This site on hemerythrin from Bacteroidales poses a mixed chemical problem: its helices present nonpolar side chains among acids and lysines. A binder has to cover greasy surface while leaving nearby charges either solvated or paired. The structures and binding effects described here are computed predictions, not laboratory measurements.

Target sequence: MTKTKYNTETTNWNDSYLLGIPMIDNQHKKFFVILDNLETLNQKQEKSEMHSLINELQNYVIYHFQTEEDLMVKSQSPNIDLHVMEHELFRKKVEEFHHSYYNNNEELLNEMISFMRKWLLIHISGTDAEYADSIKNTLGIE

Starting nanobody sequence: QVQLVESGGGLVQAGGSLRLSCAASGSIADKFLVGWYRQAPGKQRELVAAIGIGDPTYYADSVKGRFTLSRDNAKNTVYLQMNSLKPEDTAVYYCNVRDDDEYWGQGTQVTVSS

The predicted pose of the binder on its target:
Amino acid sequence: MTKTKYNTETTNWNDSYLLGIPMIDNQHKKFFVILDNLETLNQKQEKSEMHSLINELQNYVIYHFQTEEDLMVKSQSPNIDLHVMEHELFRKKVEEFHHSYYNNNEELLNEMISFMRKWLLIHISGTDAEYADSIKNTLGIE
Amino acid sequence: QVQLVESGGGLVQAGGSLRLSCAASGSIADKFLVGWYRQAPGKQRELVAAIGIGDPTYYADSVKGRFTLSRDNAKNTVYLQMNSLKPEDTAVYYCNVRDDDEYWGQGTQVTVSS
């Protein structure tokens, strides 16, 4: 019997979330995929894989925010300080989530995943959209 | 639709304290960002302090350790306690709520005399 790998697609993505910057758009999609897999593992109570995926989330947050901040600096995007502040607030929540999971507070896991989905959607639709024109101009996209 | 009303500004001597209040017409507990900006004459508006979803806080470097942001969700009110005030803190202070849309208060003047 063949085991199914983690999902590589997400049902919580909408093409209206696209900024038109392929690297960033793909990273945003990957965020939703990671969150979907965390939720699935939690519902199945498969603890052996949960540690690895939570670490992947934490590393991916750092990686993605560094990508955005570097591009914003290079493109002299507007409101960089506001954007960095929102990233810092989210990093603090992800660290809190990581500590809560390690202390066996698994009841909060679904609430934390739901919070992260809402945060990500609002951040992409509002704050990330502000840099789109500047980054596209710098990268020579359309 | 959220309406924001600031209060608590005024004239104070350097080293003094003020407490700003921002009363909202609806719930602020579930908003993406709630916070304070300020704008001094001839300068751009700058972020002072903010509370994000789930209550993490941020402070600009120029106010860390002197200003404290807090929220009373039962009253739909955000407070900015400003201690050890300096003439450089003189500005109009604006309450801001950001969610799907962005809302601003009318501003309240803070003047710190030397």

Numbering is sequential along each chain and follows no antibody scheme. Initially, binder F32 rests against target E86, W119, I122 and H123, while binder L33, L47, A50 and Y58 surround target M85. Binder R98 forms a salt bridge with target E86. Each trial modifies the template, meaning the best design so far, and is judged against it.

## Trial 1: Positions 54 and 100

What happens with G54->R/D100->E in the binder?

The pair is predicted to destabilize the complex greatly and is dropped. Binder G54 only grazes target K93, as binder D100 does target I122. Arginine might be repelled by that lysine, but the variant cannot be placed reliably, so the cause stays open.

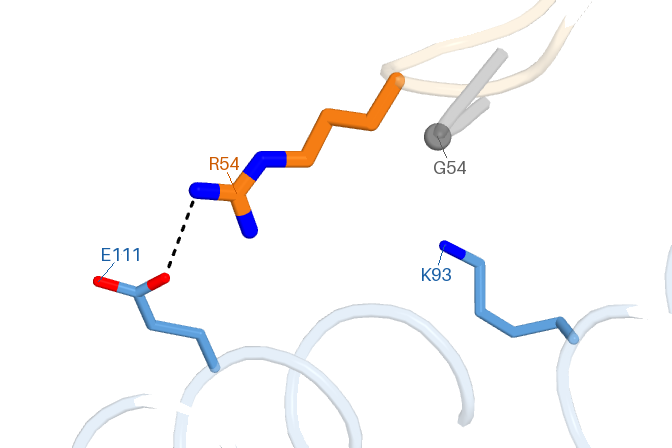
G54->R is shown with target K93 and E111, with the old side chain gray, the new one orange and target residues blue. Throughout, dashed lines are the polar contacts of just the one model drawn; only those that persist from model to model count as bonds in the text.

## Trial 2: A charge reversal

How does E102->R in CDR3 fare?

Predicted stability is essentially unchanged, and the template stays. The glutamate has no lasting partner, whereas the arginine lies against target L82 and forms salt bridges with target E86 and E130. The cost of stripping water from these charges may offset their attraction.

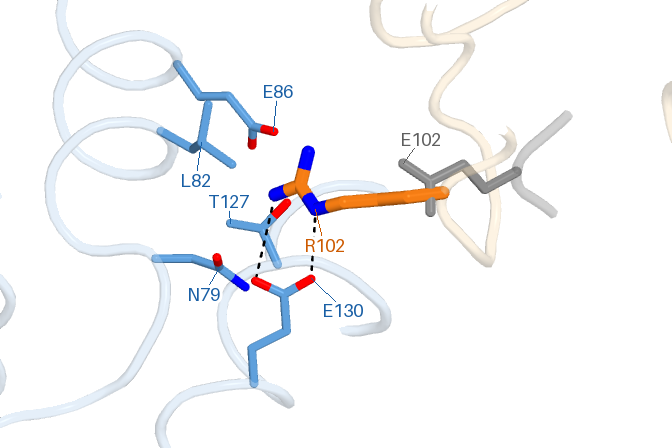
E102->R appears with target L82, E86 and E130.

## Trial 3: Histidine in CDR3

What does D100->H do?

It is predicted to stabilize the complex and enters the template. Both side chains merely brush target I122, so contacts do not explain the gain. Removing a negative charge near an acidic surface may contribute.

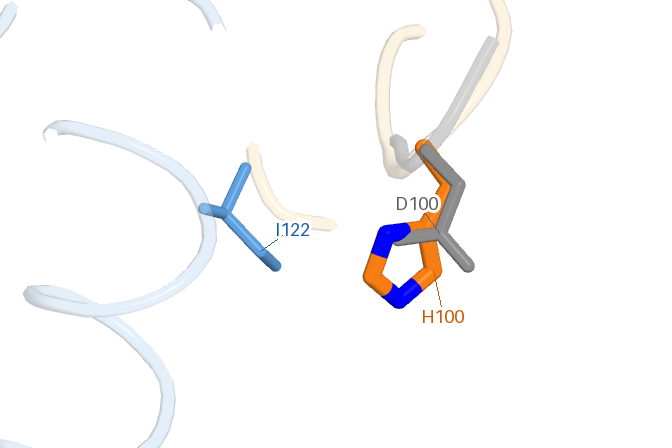
D100->H is drawn with target I122.

## Trial 4: A larger ring

How does the interface respond to F32->W in CDR1?

Destabilization is predicted, so the phenylalanine stays. Tryptophan keeps the packing against target E86, W119, I122 and H123 and adds a hydrogen bond to E86. However, binder R98 loses its salt bridge to that glutamate and its hydrogen bond to target T127, which probably outweighs the addition.

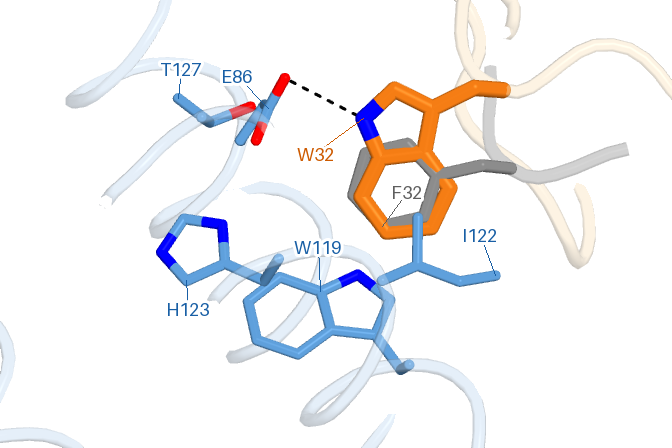
F32->W is shown with target E86, W119, I122, H123 and T127.

## Trial 5: Proline to valine

What follows from P56->V in CDR2?

Alone, it is predicted to destabilize the complex and is set aside. The proline sits against target L89 and K93, while the variant has no dependable pose to explain the loss.

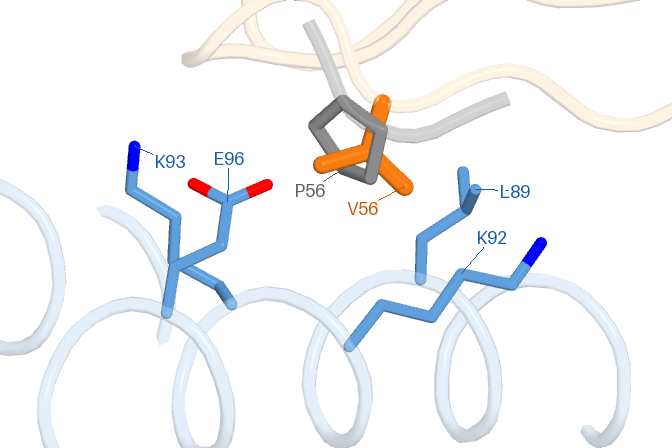
P56->V appears with target L89, K92, K93 and E96.

## Trial 6: Across two loops

What is the effect of F32->V/I53->P/T57->V?

These substitutions are predicted to destabilize the complex severely, and none is kept. In the template, binder F32 meets target W119 and its neighbors, binder I53 touches target F115 and K118, and the binder T57 backbone hydrogen-bonds to target K92. The variant's placement is uncertain. Lost aromatic packing or a loop constrained by proline could be responsible.

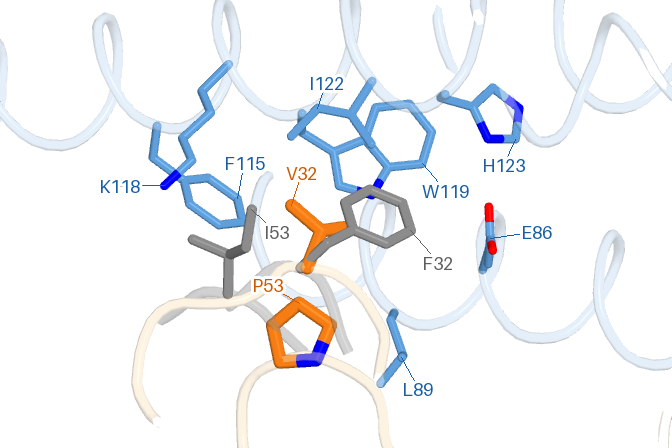
F32->V/I53->P is drawn with target E86, F115, K118, W119 and I122.

## Trial 7: Positions 56, 58 and 102

What happens when P56->V/Y58->K/E102->R come together?

The combination is predicted to stabilize the complex and becomes the template. Binder V56 retains proline's contacts and adds target K92. Binder K58 trades tyrosine's packing against target M85, E88 and L89 for a salt bridge to E88, while binder R102 again engages target L82, E86 and E130. In the binder framework, R45 pairs with target D81 and joins binder W104 against target L82.

Neither P56->V nor E102->R helps alone, so their value may depend on context. Y58->K is never tested separately.

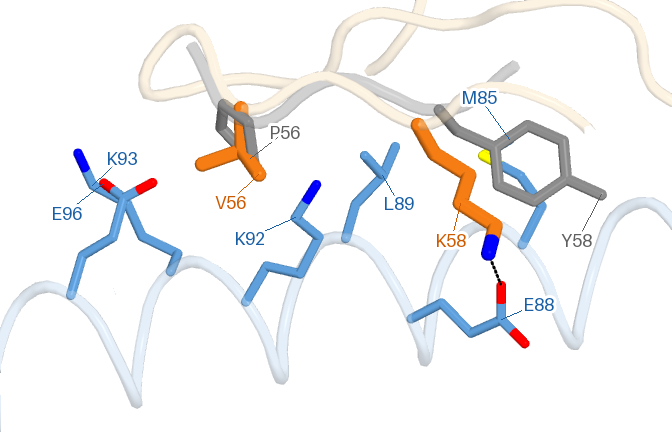
P56->V/Y58->K is shown with target M85, E88, L89, K92 and K93.

## Trial 8: Polar groups in CDR2

How does A50->N/G52->N/K58->R compare?

It is predicted to destabilize the complex sharply, leaving the template unchanged. Beforehand, binder A50 touches target M85, binder G52 skims target L89, and binder K58 pairs with target E88. No reliable pose emerges afterward, but the asparagines may crowd this nonpolar patch with unpaired amides.

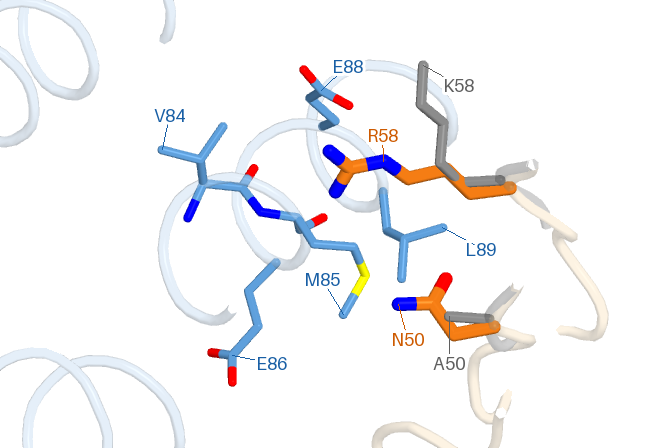
K58->R/A50->N, laid onto the template's pose, appears with target M85, E88 and L89.

## Trial 9: Glycine to leucine

What does G52->L do by itself?

A large destabilization is predicted, and the glycine stays. It lies just within reach of target L89, while the leucine variant has no trustworthy placement. Since the variant carrying asparagine here also loses, the position probably needs glycine's small size or backbone freedom.

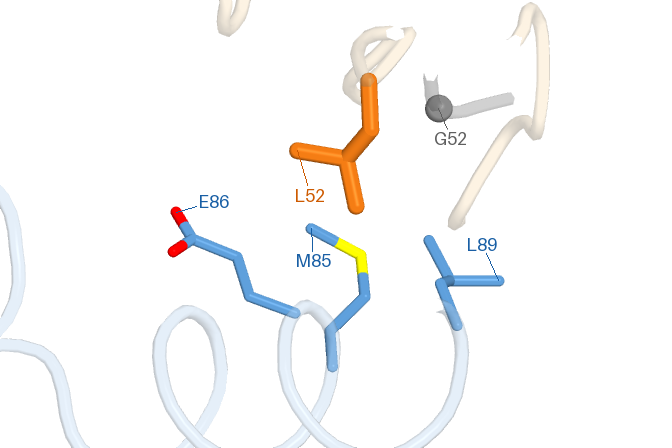
G52->L is drawn with target M85, E86 and L89.

## Trial 10: Serine and aspartate

What comes of I53->S/R102->D?

The pair is predicted to destabilize the complex markedly and is rejected. Binder I53 contacts target F115 and W119, but serine reaches only F115. Binder D102 loses arginine's salt bridges to target E86 and E130, which may now repel it, and scarcely meets target L82. Binder R45 also leaves target L82. New contacts from binder R98 to target L82 and E130, and from binder H100 to target S125, do not compensate.

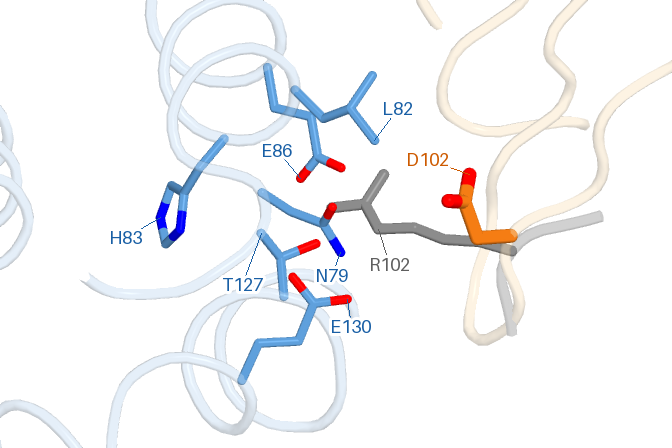
R102->D is shown with target L82, E86 and E130.

## Trial 11: Positions 32 and 53

How does F32->W/I53->S fare?

Strong destabilization is predicted, so the template stands. Binder W32 holds none of phenylalanine's contacts steadily, and binder S53 again keeps target F115 but loses target W119. The salt bridge from binder K58 to target E88 also disappears, suggesting that disturbed packing spreads across the interface.

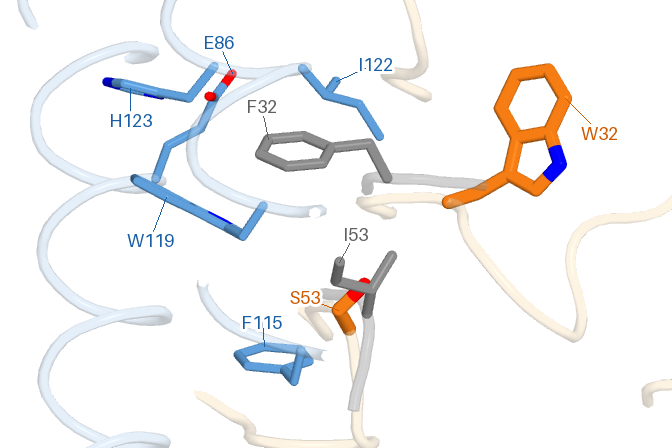
F32->W/I53->S appears with target E86, F115, W119, I122 and H123.

## Trial 12: Branching and flexibility

What results from L33->I/D55->G?

Together they are predicted to destabilize the complex heavily, and both are set aside. Binder L33 rests on target M85 and L89, while binder D55 has no persistent target contact. Glycine could loosen CDR2, but without a credible pose or separate tests, neither substitution can be blamed.

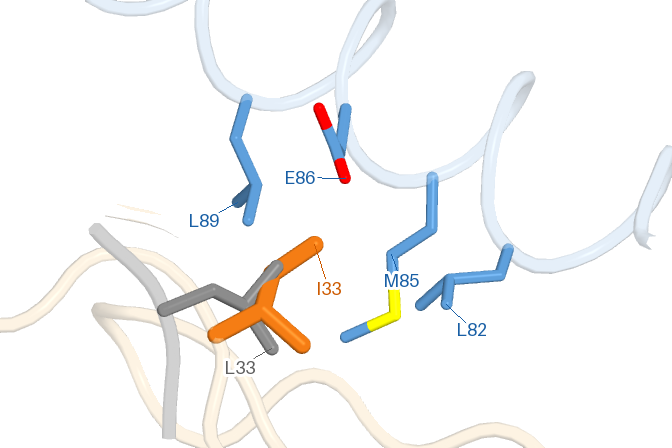
L33->I is drawn with target L82, M85, E86 and L89.

## Trial 13: Aromatic rings in CDR2

What is the effect of G54->F/T57->F?

This pair is predicted to destabilize the complex and is not kept. Binder F54 gains packing against target K93 and F115 but loses glycine's backbone hydrogen bond to K93. Binder F57 simply preserves the backbone bond to target K92. The added packing may not repay the lost bond.

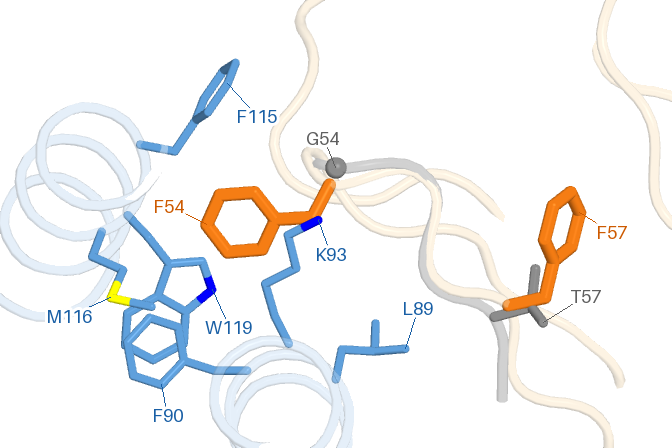
G54->F/T57->F is shown with target L89, K93, F115 and W119.

## Trial 14: Positions 33 and 58

How does the complex respond to L33->I/K58->L?

Stabilization is predicted, and both substitutions join the template. Binder I33 keeps target M85 and L89 and adds E86. Binder L58 exchanges the salt bridge for packing against target M85, E88 and L89. Binder Y37 also reaches target M85, although binder F32 loses target H123. Fuller coverage of the nonpolar patch plausibly outweighs the lost ion pair, but neither substitution is isolated.

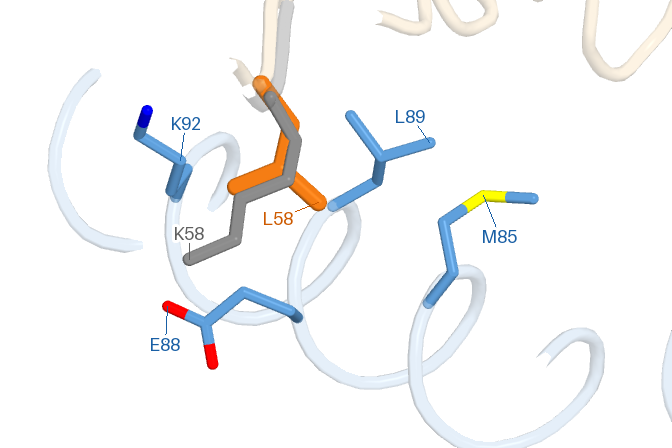
K58->L appears with target M85, E88, L89 and K92.

## Trial 15: Leucines and alanine

What does I53->L/V56->L/R102->A do?

It is predicted to destabilize the complex and is discarded. Binder L53 keeps target F115 but loses K118, binder L56 matches valine's contacts, and binder A102 gives up arginine's packing and salt bridges, only grazing target E130. Binder Y37, R45 and L58 lose packing against target M85, L82 and E88, respectively. These losses apparently outweigh the contacts that binder F32, R98 and H100 gain with target H123, E130 and S125, respectively.

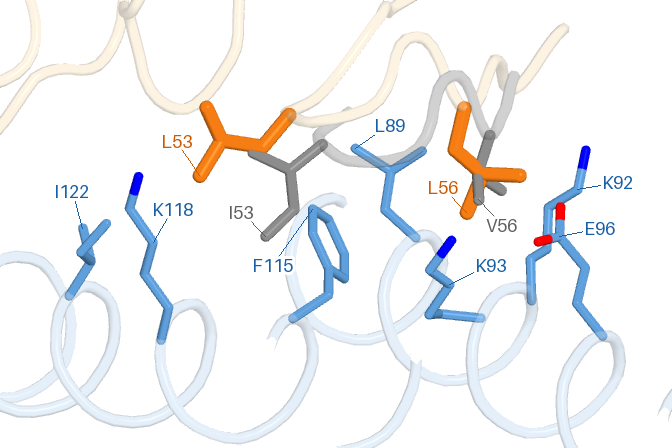
V56->L/I53->L is drawn with target L89, K92, K93, F115 and K118.

## What the predictions favor

The best design comes from trial 14 and carries L33->I/P56->V/Y58->L/D100->H/E102->R. Relative to the start, this set is predicted to stabilize the complex greatly, with moderate confidence in the modelled interface.

Final sequence: QVQLVESGGGLVQAGGSLRLSCAASGSIADKFIVGWYRQAPGKQRELVAAIGIGDVTLYADSVKGRFTLSRDNAKNTVYLQMNSLKPEDTAVYYCNVRDHDRYWGQGTQVTVSS

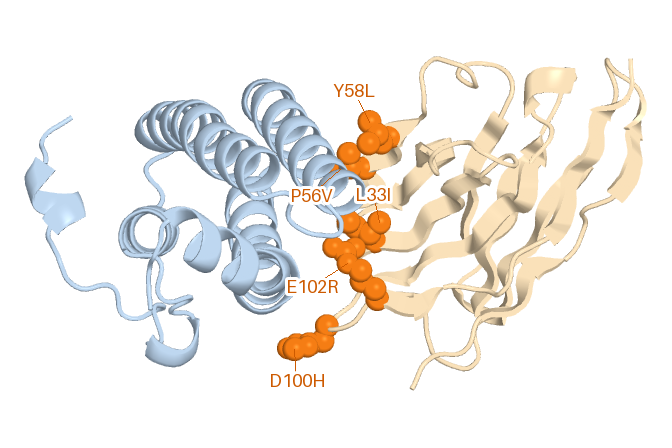
The final complex shows the target in pale blue and the binder in pale orange, with side chains that differ from the start as orange spheres.

The predictions favor nonpolar coverage of target M85 and L89, supplied by binder I33, Y37, L47, A50, V56 and L58. Beside this patch, they favor phenylalanine at binder position 32 against target W119 and I122, and isoleucine at binder position 53 against target F115. Binder arginines 45, 98 and 102 complement the acidic target residues D81, E86 and E130, while the binder backbone at D30, G54 and T57 hydrogen-bonds to target lysines.

The predictions argue against enlarging binder F32 or G52. Less directly, because these substitutions come in groups, they discourage serine or proline at binder position 53, bulk at 54, and removing the arginine at 102 once it is established. Several retained substitutions win only in combination, so the predictions favor keeping them together.